User: A methionine on a helix, beside an open strand edge, marks this site on a response regulatory domain-containing protein. How does my nanobody meet it?

Target: MLTHPVVSIVDDDSSVRLATRSLVRSLGWDVRVYESAEAFLDADEVADVACIISDVQMPGLSGLEMYECLLERGTAPPVIFITSFPSEATLRHAMKLGAICVFSKPVDPAAIEQRLEDLDPSRA

Starting nanobody: EVQLVESGGGLVQPGGSLRLSCAASGFTINSNVIIGWVRRAPGKGEELVAYLRDGGSNTWYADSVKGRFTISADISKNTAYLQMNSLRVEDTAVYYCARGELTGSNLVFEFYWGQGTLVTVSS

Modelled complex:
Amino acid sequence: MLTHPVVSIVDDDSSVRLATRSLVRSLGWDVRVYESAEAFLDADEVADVACIISDVQMPGLSGLEMYECLLERGTAPPVIFITSFPSEATLRHAMKLGAICVFSKPVDPAAIEQRLEDLDPSRA
Amino acid sequence: EVQLVESGGGLVQPGGSLRLSCAASGFTINSNVIIGWVRRAPGKGEELVAYLRDGGSNTWYADSVKGRFTISADISKNTAYLQMNSLRVEDTAVYYCARGELTGSNLVFEFYWGQGTLVTVSS
């Protein structure tokens, strides 16, 4: 059990990043935000992360490539991907990597809430 | 509750065959559901081996297994199968059944794993 679990949000779109942070905070989670996959990987702040919410397509590394790096490091927390451009290849890649979910944008706030509740055993 | 129970693994010689089963409960294998097989080999990452959707009408295979493995479903038993022929030592892995769902214009993919079944290919 994490004592101070964090949801990390990775999205290069500042409007989406801010909106997602506000939603997740309103559900009672501590949140860290990152503007790129590279910023998240360089920070290497995963020990207290209960879940990553990441956009798939970003400049530089994609969210899928970012998560592959975390798996190679042996430090990957659970992940939820969000994408404007769902494709069969994205679905295959996310399935391979063991993602919790992939959502198309715009994401239903209730769906995000449901998935995060499933990760918090204190709310069971 | 969504559950996936894999079976059919075991020890087999190179060139041999096995059929893996994935018995599903808590959902119905239908046009909106994707069932896949992912394998994890010692010292290697995950590999998506095959999946089906549309109740088995639409299938996909990794290049590493194309022509040797066949994924199928028996809807009446709510069970998916992976027929593995011409097995090679590099096919040795724990094989996991996985479920995803694809819905309309909002792609929702929920990933559920079974417990895995070990396939060992050695002489």

Expert: All structures and binding outcomes here are predicted, not measured. Numbering runs sequentially along each chain, with no antibody scheme.

The binder's CDR3 pairs backbones with the strand: L107, F109 and F111 hydrogen-bond to target S104, V102 and I100, respectively. Binder L48 and F111 cover the methionine, target M95, while Y51 and R53 in CDR2 engage target E88. Each variant is built on, and compared with, the best so far, the working design.

User: My colleague thinks G104S/N106G binds more poorly than the starting design. Is that true?

Expert: Yes, predicted binding is far weaker. In CDR3, G104 has no steady partner and N106 only grazes target S104 and P106. The variant cannot be placed reliably, and those sparse contacts do not explain why.

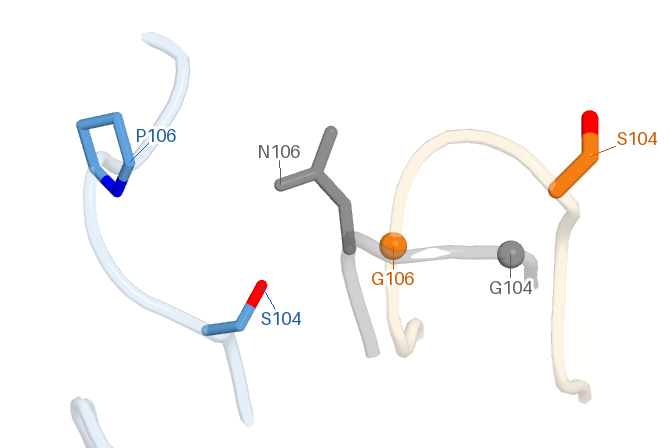
G104S/N106G laid onto the earlier pose by target S104 and P106, with old side chains gray, new ones orange and target residues blue. Here and below, any dashes link polar atoms that lie close in one sampled model; the text goes by what most predictions agree on, which may be fewer bonds.

User: True or false: I34W/R53Y strengthens binding.

Expert: False; modelled binding gets much weaker. I34 in CDR1 rests on target L91, and binder R53 forms a salt bridge with target E88. No dependable pose emerges afterwards; crowding by tryptophan or the lost charge could be responsible.

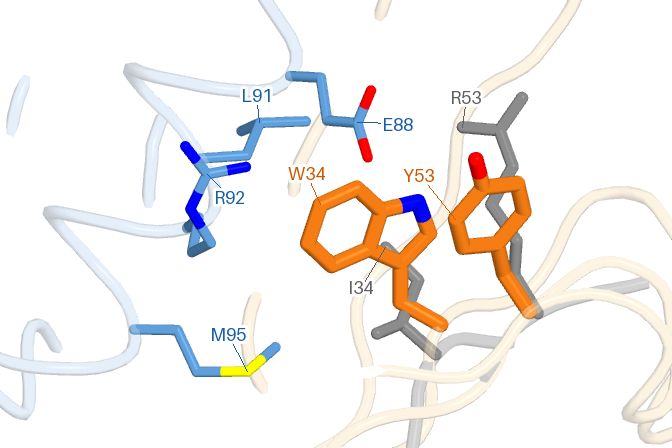
I34W/R53Y with target E88, L91, R92 and M95.

User: Characterise the effect of R53N/S105R.

Expert: Very unfavourable: predicted binding suffers, and the pose is uncertain. Neutral asparagine cannot keep the salt bridge to target E88, while a long arginine replaces a CDR3 serine whose backbone bonds to target S104. Either may matter.

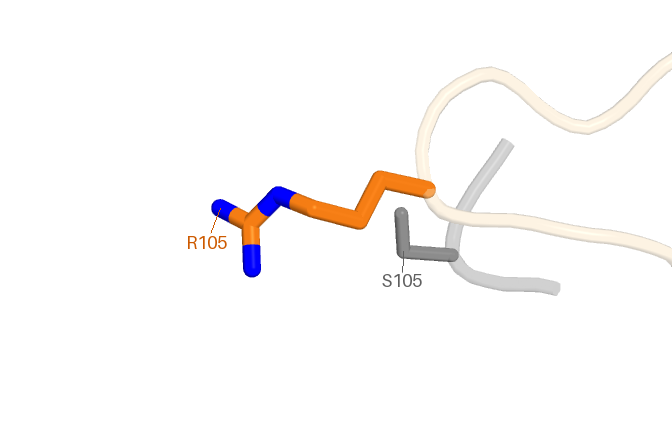
S105R, with no target residue near enough to draw.

User: Does L52I/N106G bind more poorly, as my colleague suspects?

Expert: Yes, it is predicted to bind more weakly. L52 in CDR2 has no lasting target contact, and binder N106 has little. With no trustworthy pose for the variant, the cause stays open.

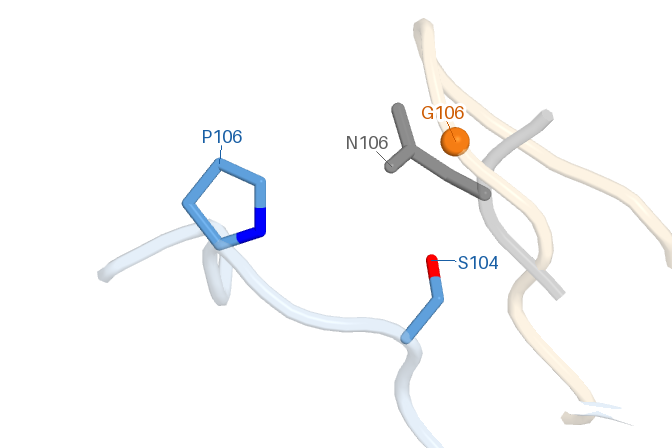
N106G beside target S104 and P106.

User: True or false: N58S/S105R/N106G improves binding.

Expert: False; computed binding falls sharply, with no settled pose. N58 in CDR2 has no steady partner, whereas binder S105 and N106 lie by target S104. Added bulk and flexibility might disturb that stretch of CDR3.

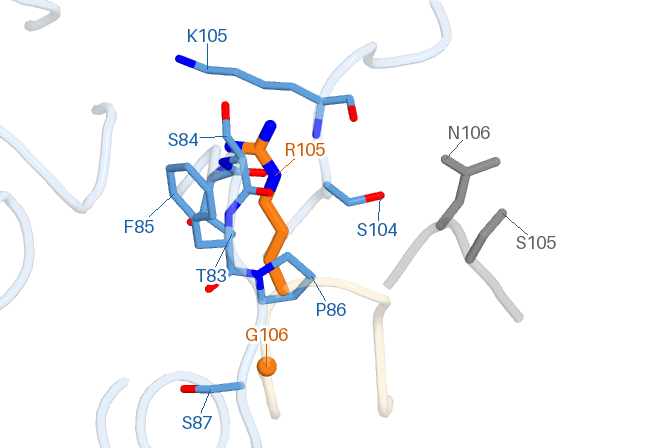
S105R/N106G laid onto the earlier pose, near target residues including F85, P86, S104 and K105.

User: How would you characterise G100V/L102V/E110D?

Expert: Very favourable: predicted binding improves greatly, and this becomes the working design. In CDR3, G100 only brushes target M95, but valine lies against both L91 and M95, plausibly burying more of that hydrophobic patch. The shorter D110 keeps the salt bridge to target R115, and binder position 102 still has no steady contact.

Binder F111 also gains a backbone hydrogen bond to target R115, while binder Y51 loses its packing against target E88. No single replacement can take the credit.

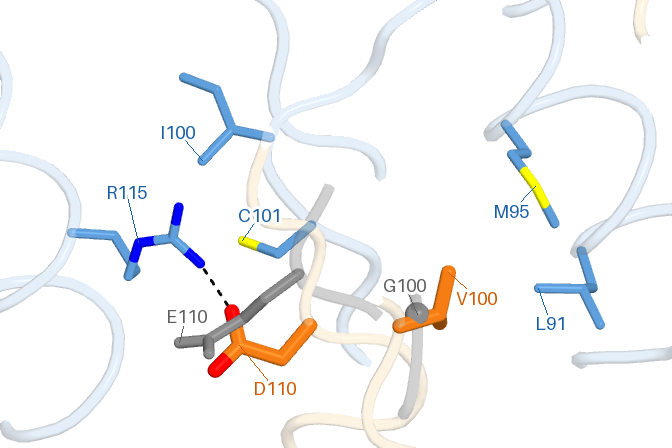
G100V/E110D with target L91, M95 and R115.

User: My colleague expects N106G/D110E to bind more poorly than this new working design. Your opinion?

Expert: The prediction agrees, by a wide margin. Binder N106 now hydrogen-bonds to the backbone of target S104, P106 and D108, and glycine loses all of that. Restoring glutamate at binder 110 leaves only a glancing contact with target R115. The same residue forms a salt bridge in the starting design, so the loop's arrangement probably matters as well as charge.

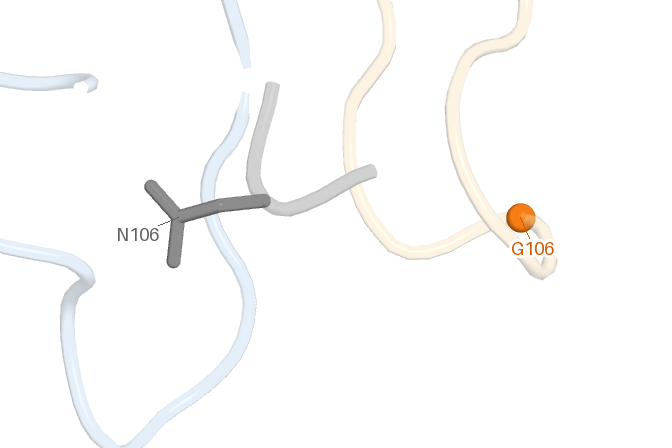
N106G with the old binder laid onto the new pose and no target residue close enough to draw.

User: True or false: F111M/Y112E strengthens binding.

Expert: False; expected binding is far weaker. Methionine keeps the backbone bond to target I100 but loses the phenylalanine's contacts with L91, C101 and R115. Binder Y112 leans on target R115, which glutamate hardly reaches despite its complementary charge. Binder N106 also loses its backbone pairing with target S104. The aromatic rings may help seat the whole loop.

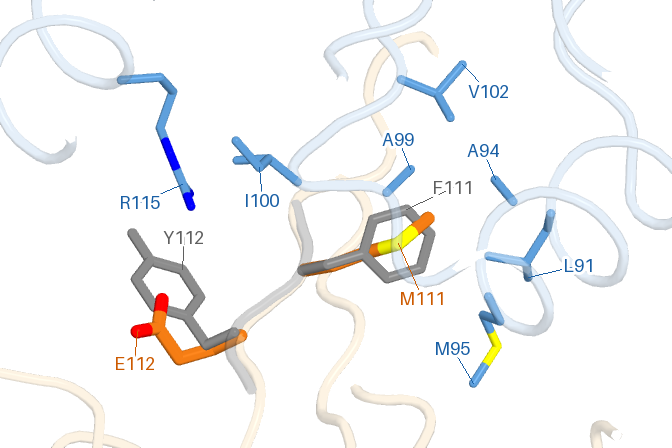
F111M/Y112E with target L91, A94, M95, I100 and R115.

User: Characterise the effect of V100I/N106S/Y112R.

Expert: Strongly unfavourable: modelled binding suffers, and the new contacts are unresolved. Isoleucine may crowd target L91 and M95, serine may fall short of the target backbone that asparagine reaches, and arginine could repel target R115.

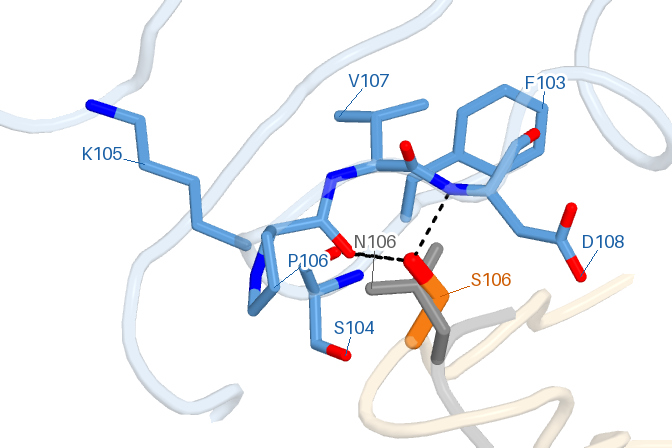
N106S beside target F103 through D108.

User: Is my colleague justified in thinking R53K/N106P/F109T binds more poorly?

Expert: Yes, far more poorly in the prediction, which yields no reliable pose. Lysine keeps the charge facing target E88 but changes its geometry. Proline removes asparagine's hydrogen-bond donors, and threonine removes a ring lying on target T90, L91 and V102. Their effects cannot be separated.

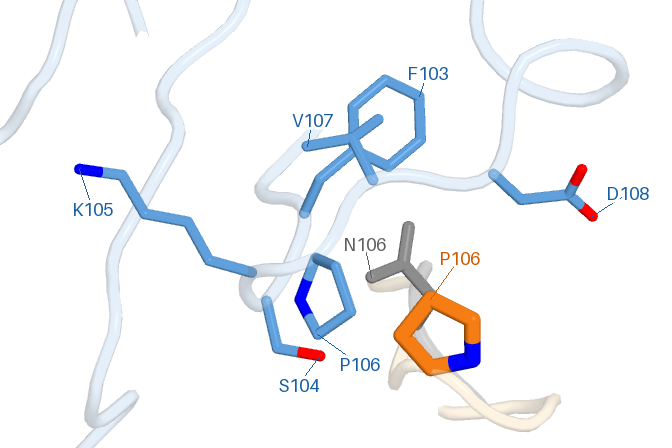
N106P beside target F103 through D108.

User: True or false: Y51F/F109N improves binding.

Expert: False; predicted binding drops steeply, leaving the placement unclear. Binder position 51 loses the hydroxyl that bonds to target E88, and position 109 brings a polar amide where a ring meets target L91 and V102. Both are plausible costs.

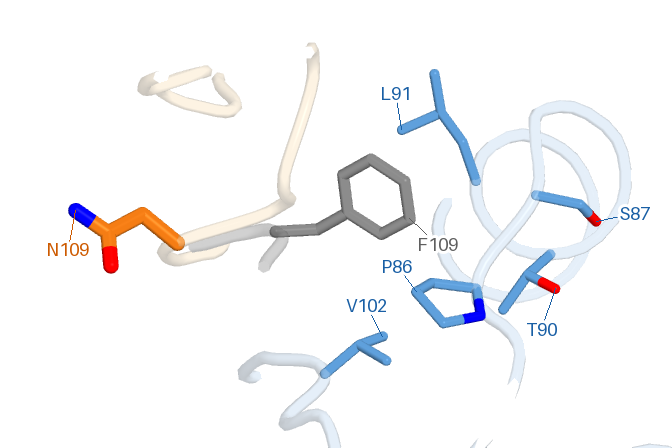
F109N laid onto the earlier pose, near target P86, T90, L91 and V102.

User: What is the effect of V108I/D110E/F111L?

Expert: Very unfavourable: computed binding suffers, with no convincing pose. In the working design, V108 touches target P86 and S104, D110 pairs with target R115, and F111 fills the patch around target M95. These replacements keep the chemistry broadly similar, which suggests that shape matters along this strand.

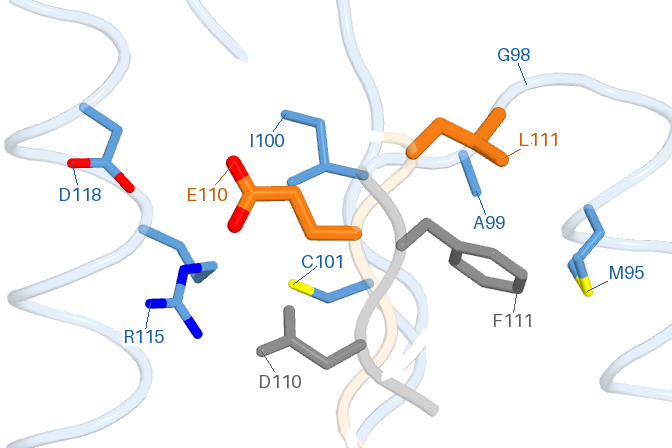
D110E/F111L with target M95, A99, I100, C101 and R115.

User: My colleague thinks N106P/D110S binds more poorly. Is that so?

Expert: No, it is predicted to bind more strongly and becomes the working design. Proline exchanges asparagine's hydrogen bonds for close contact with target S104, K105 and P106, perhaps also stiffening CDR3. Serine holds target R115 by a hydrogen bond instead of a salt bridge. Among other shifts, binder Y51 and A98 gain contact with target M95, while binder V100 leaves target L91.

Neither replacement is tested alone, but proline is evidently tolerated here, so the earlier loss with N106P may stem from R53K or F109T.

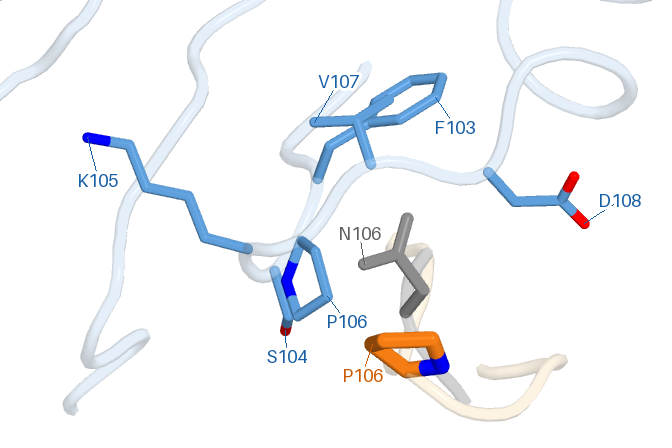
N106P with target F103 through D108.

User: True or false: T103D/V108D strengthens binding.

Expert: False; modelled binding is much weaker, and the complex is poorly defined. Binder T103 has no steady partner, but V108 sits against target F103. A carboxylate would probably be costly to bury against that ring.

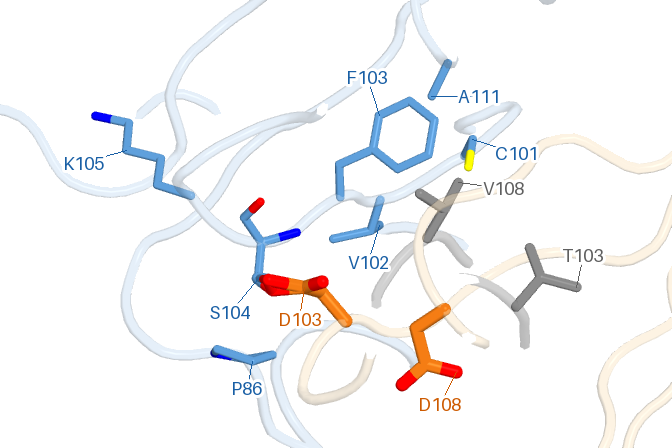
T103D/V108D near target P86, V102, F103 and S104.

User: Characterise the effect of R53I/P106G/V108I.

Expert: Highly unfavourable: predicted binding suffers, and no pose is credible. The binder gives up its charge opposite target E88 and its proline against target S104 to P106, and adds bulk beside target F103. Any of these could contribute.

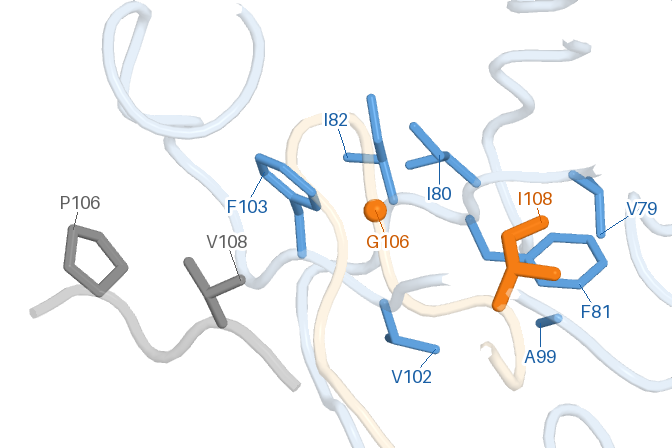
P106G/V108I laid onto the earlier pose, near target residues including F81, I82, V102 and F103.

User: Does F109I/S110G bind more poorly, as my colleague believes?

Expert: Yes, expected binding is far weaker. Isoleucine retains the backbone bond and contact with target V102 but misses P86 and L91, which phenylalanine reaches. Glycine loses the hydrogen bond to target R115, and binder Y51 and A98 slip off target M95. Backbone pairing alone seems insufficient.

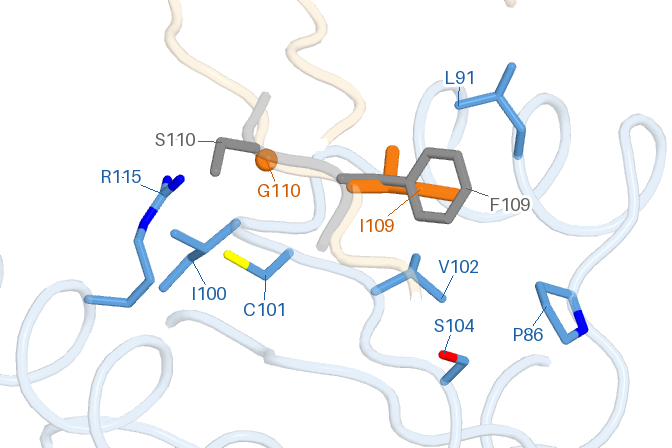
F109I/S110G with target P86, L91, V102 and R115.

User: Which design comes out best, and what does this target want?

Expert: The best carries G100V/L102V/N106P/E110S relative to the start, with far stronger predicted binding and a confidently modelled interface.

Final nanobody: EVQLVESGGGLVQPGGSLRLSCAASGFTINSNVIIGWVRRAPGKGEELVAYLRDGGSNTWYADSVKGRFTISADISKNTAYLQMNSLRVEDTAVYYCARVEVTGSPLVFSFYWGQGTLVTVSS

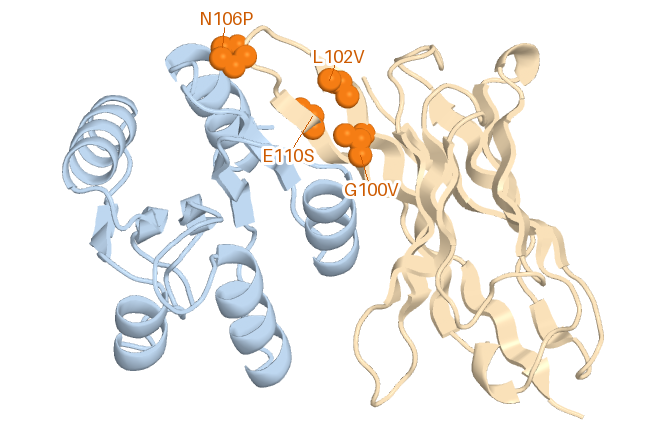
The final complex, with the target pale blue, the binder pale orange and side chains that differ from the start as orange spheres.

The predictions favour a CDR3 whose backbone pairs with target I100, V102 and S104 while its side chains cover the neighbouring hydrophobic surface. That means phenylalanine at binder 109 for target P86 and L91, phenylalanine at 111 for target A94 and M95, and valine at 108 for target F103. Binder V38, L48, Y51, A98 and W113 complete the enclosure of target M95.

At the edges, they favour binder Y51 and R53 facing target E88, proline at binder 106 against the target loop, and a short polar residue at binder 110, serine or aspartate, for target R115. The valines at binder 100 and 102 arrive in a favourable combination, but their separate worth is unknown.

They disfavour variants that replace binder R53, remove the rings at 109 or 111, put glycine at 106 or bring charge to 108. Each of those warnings is an inference from replacements made together.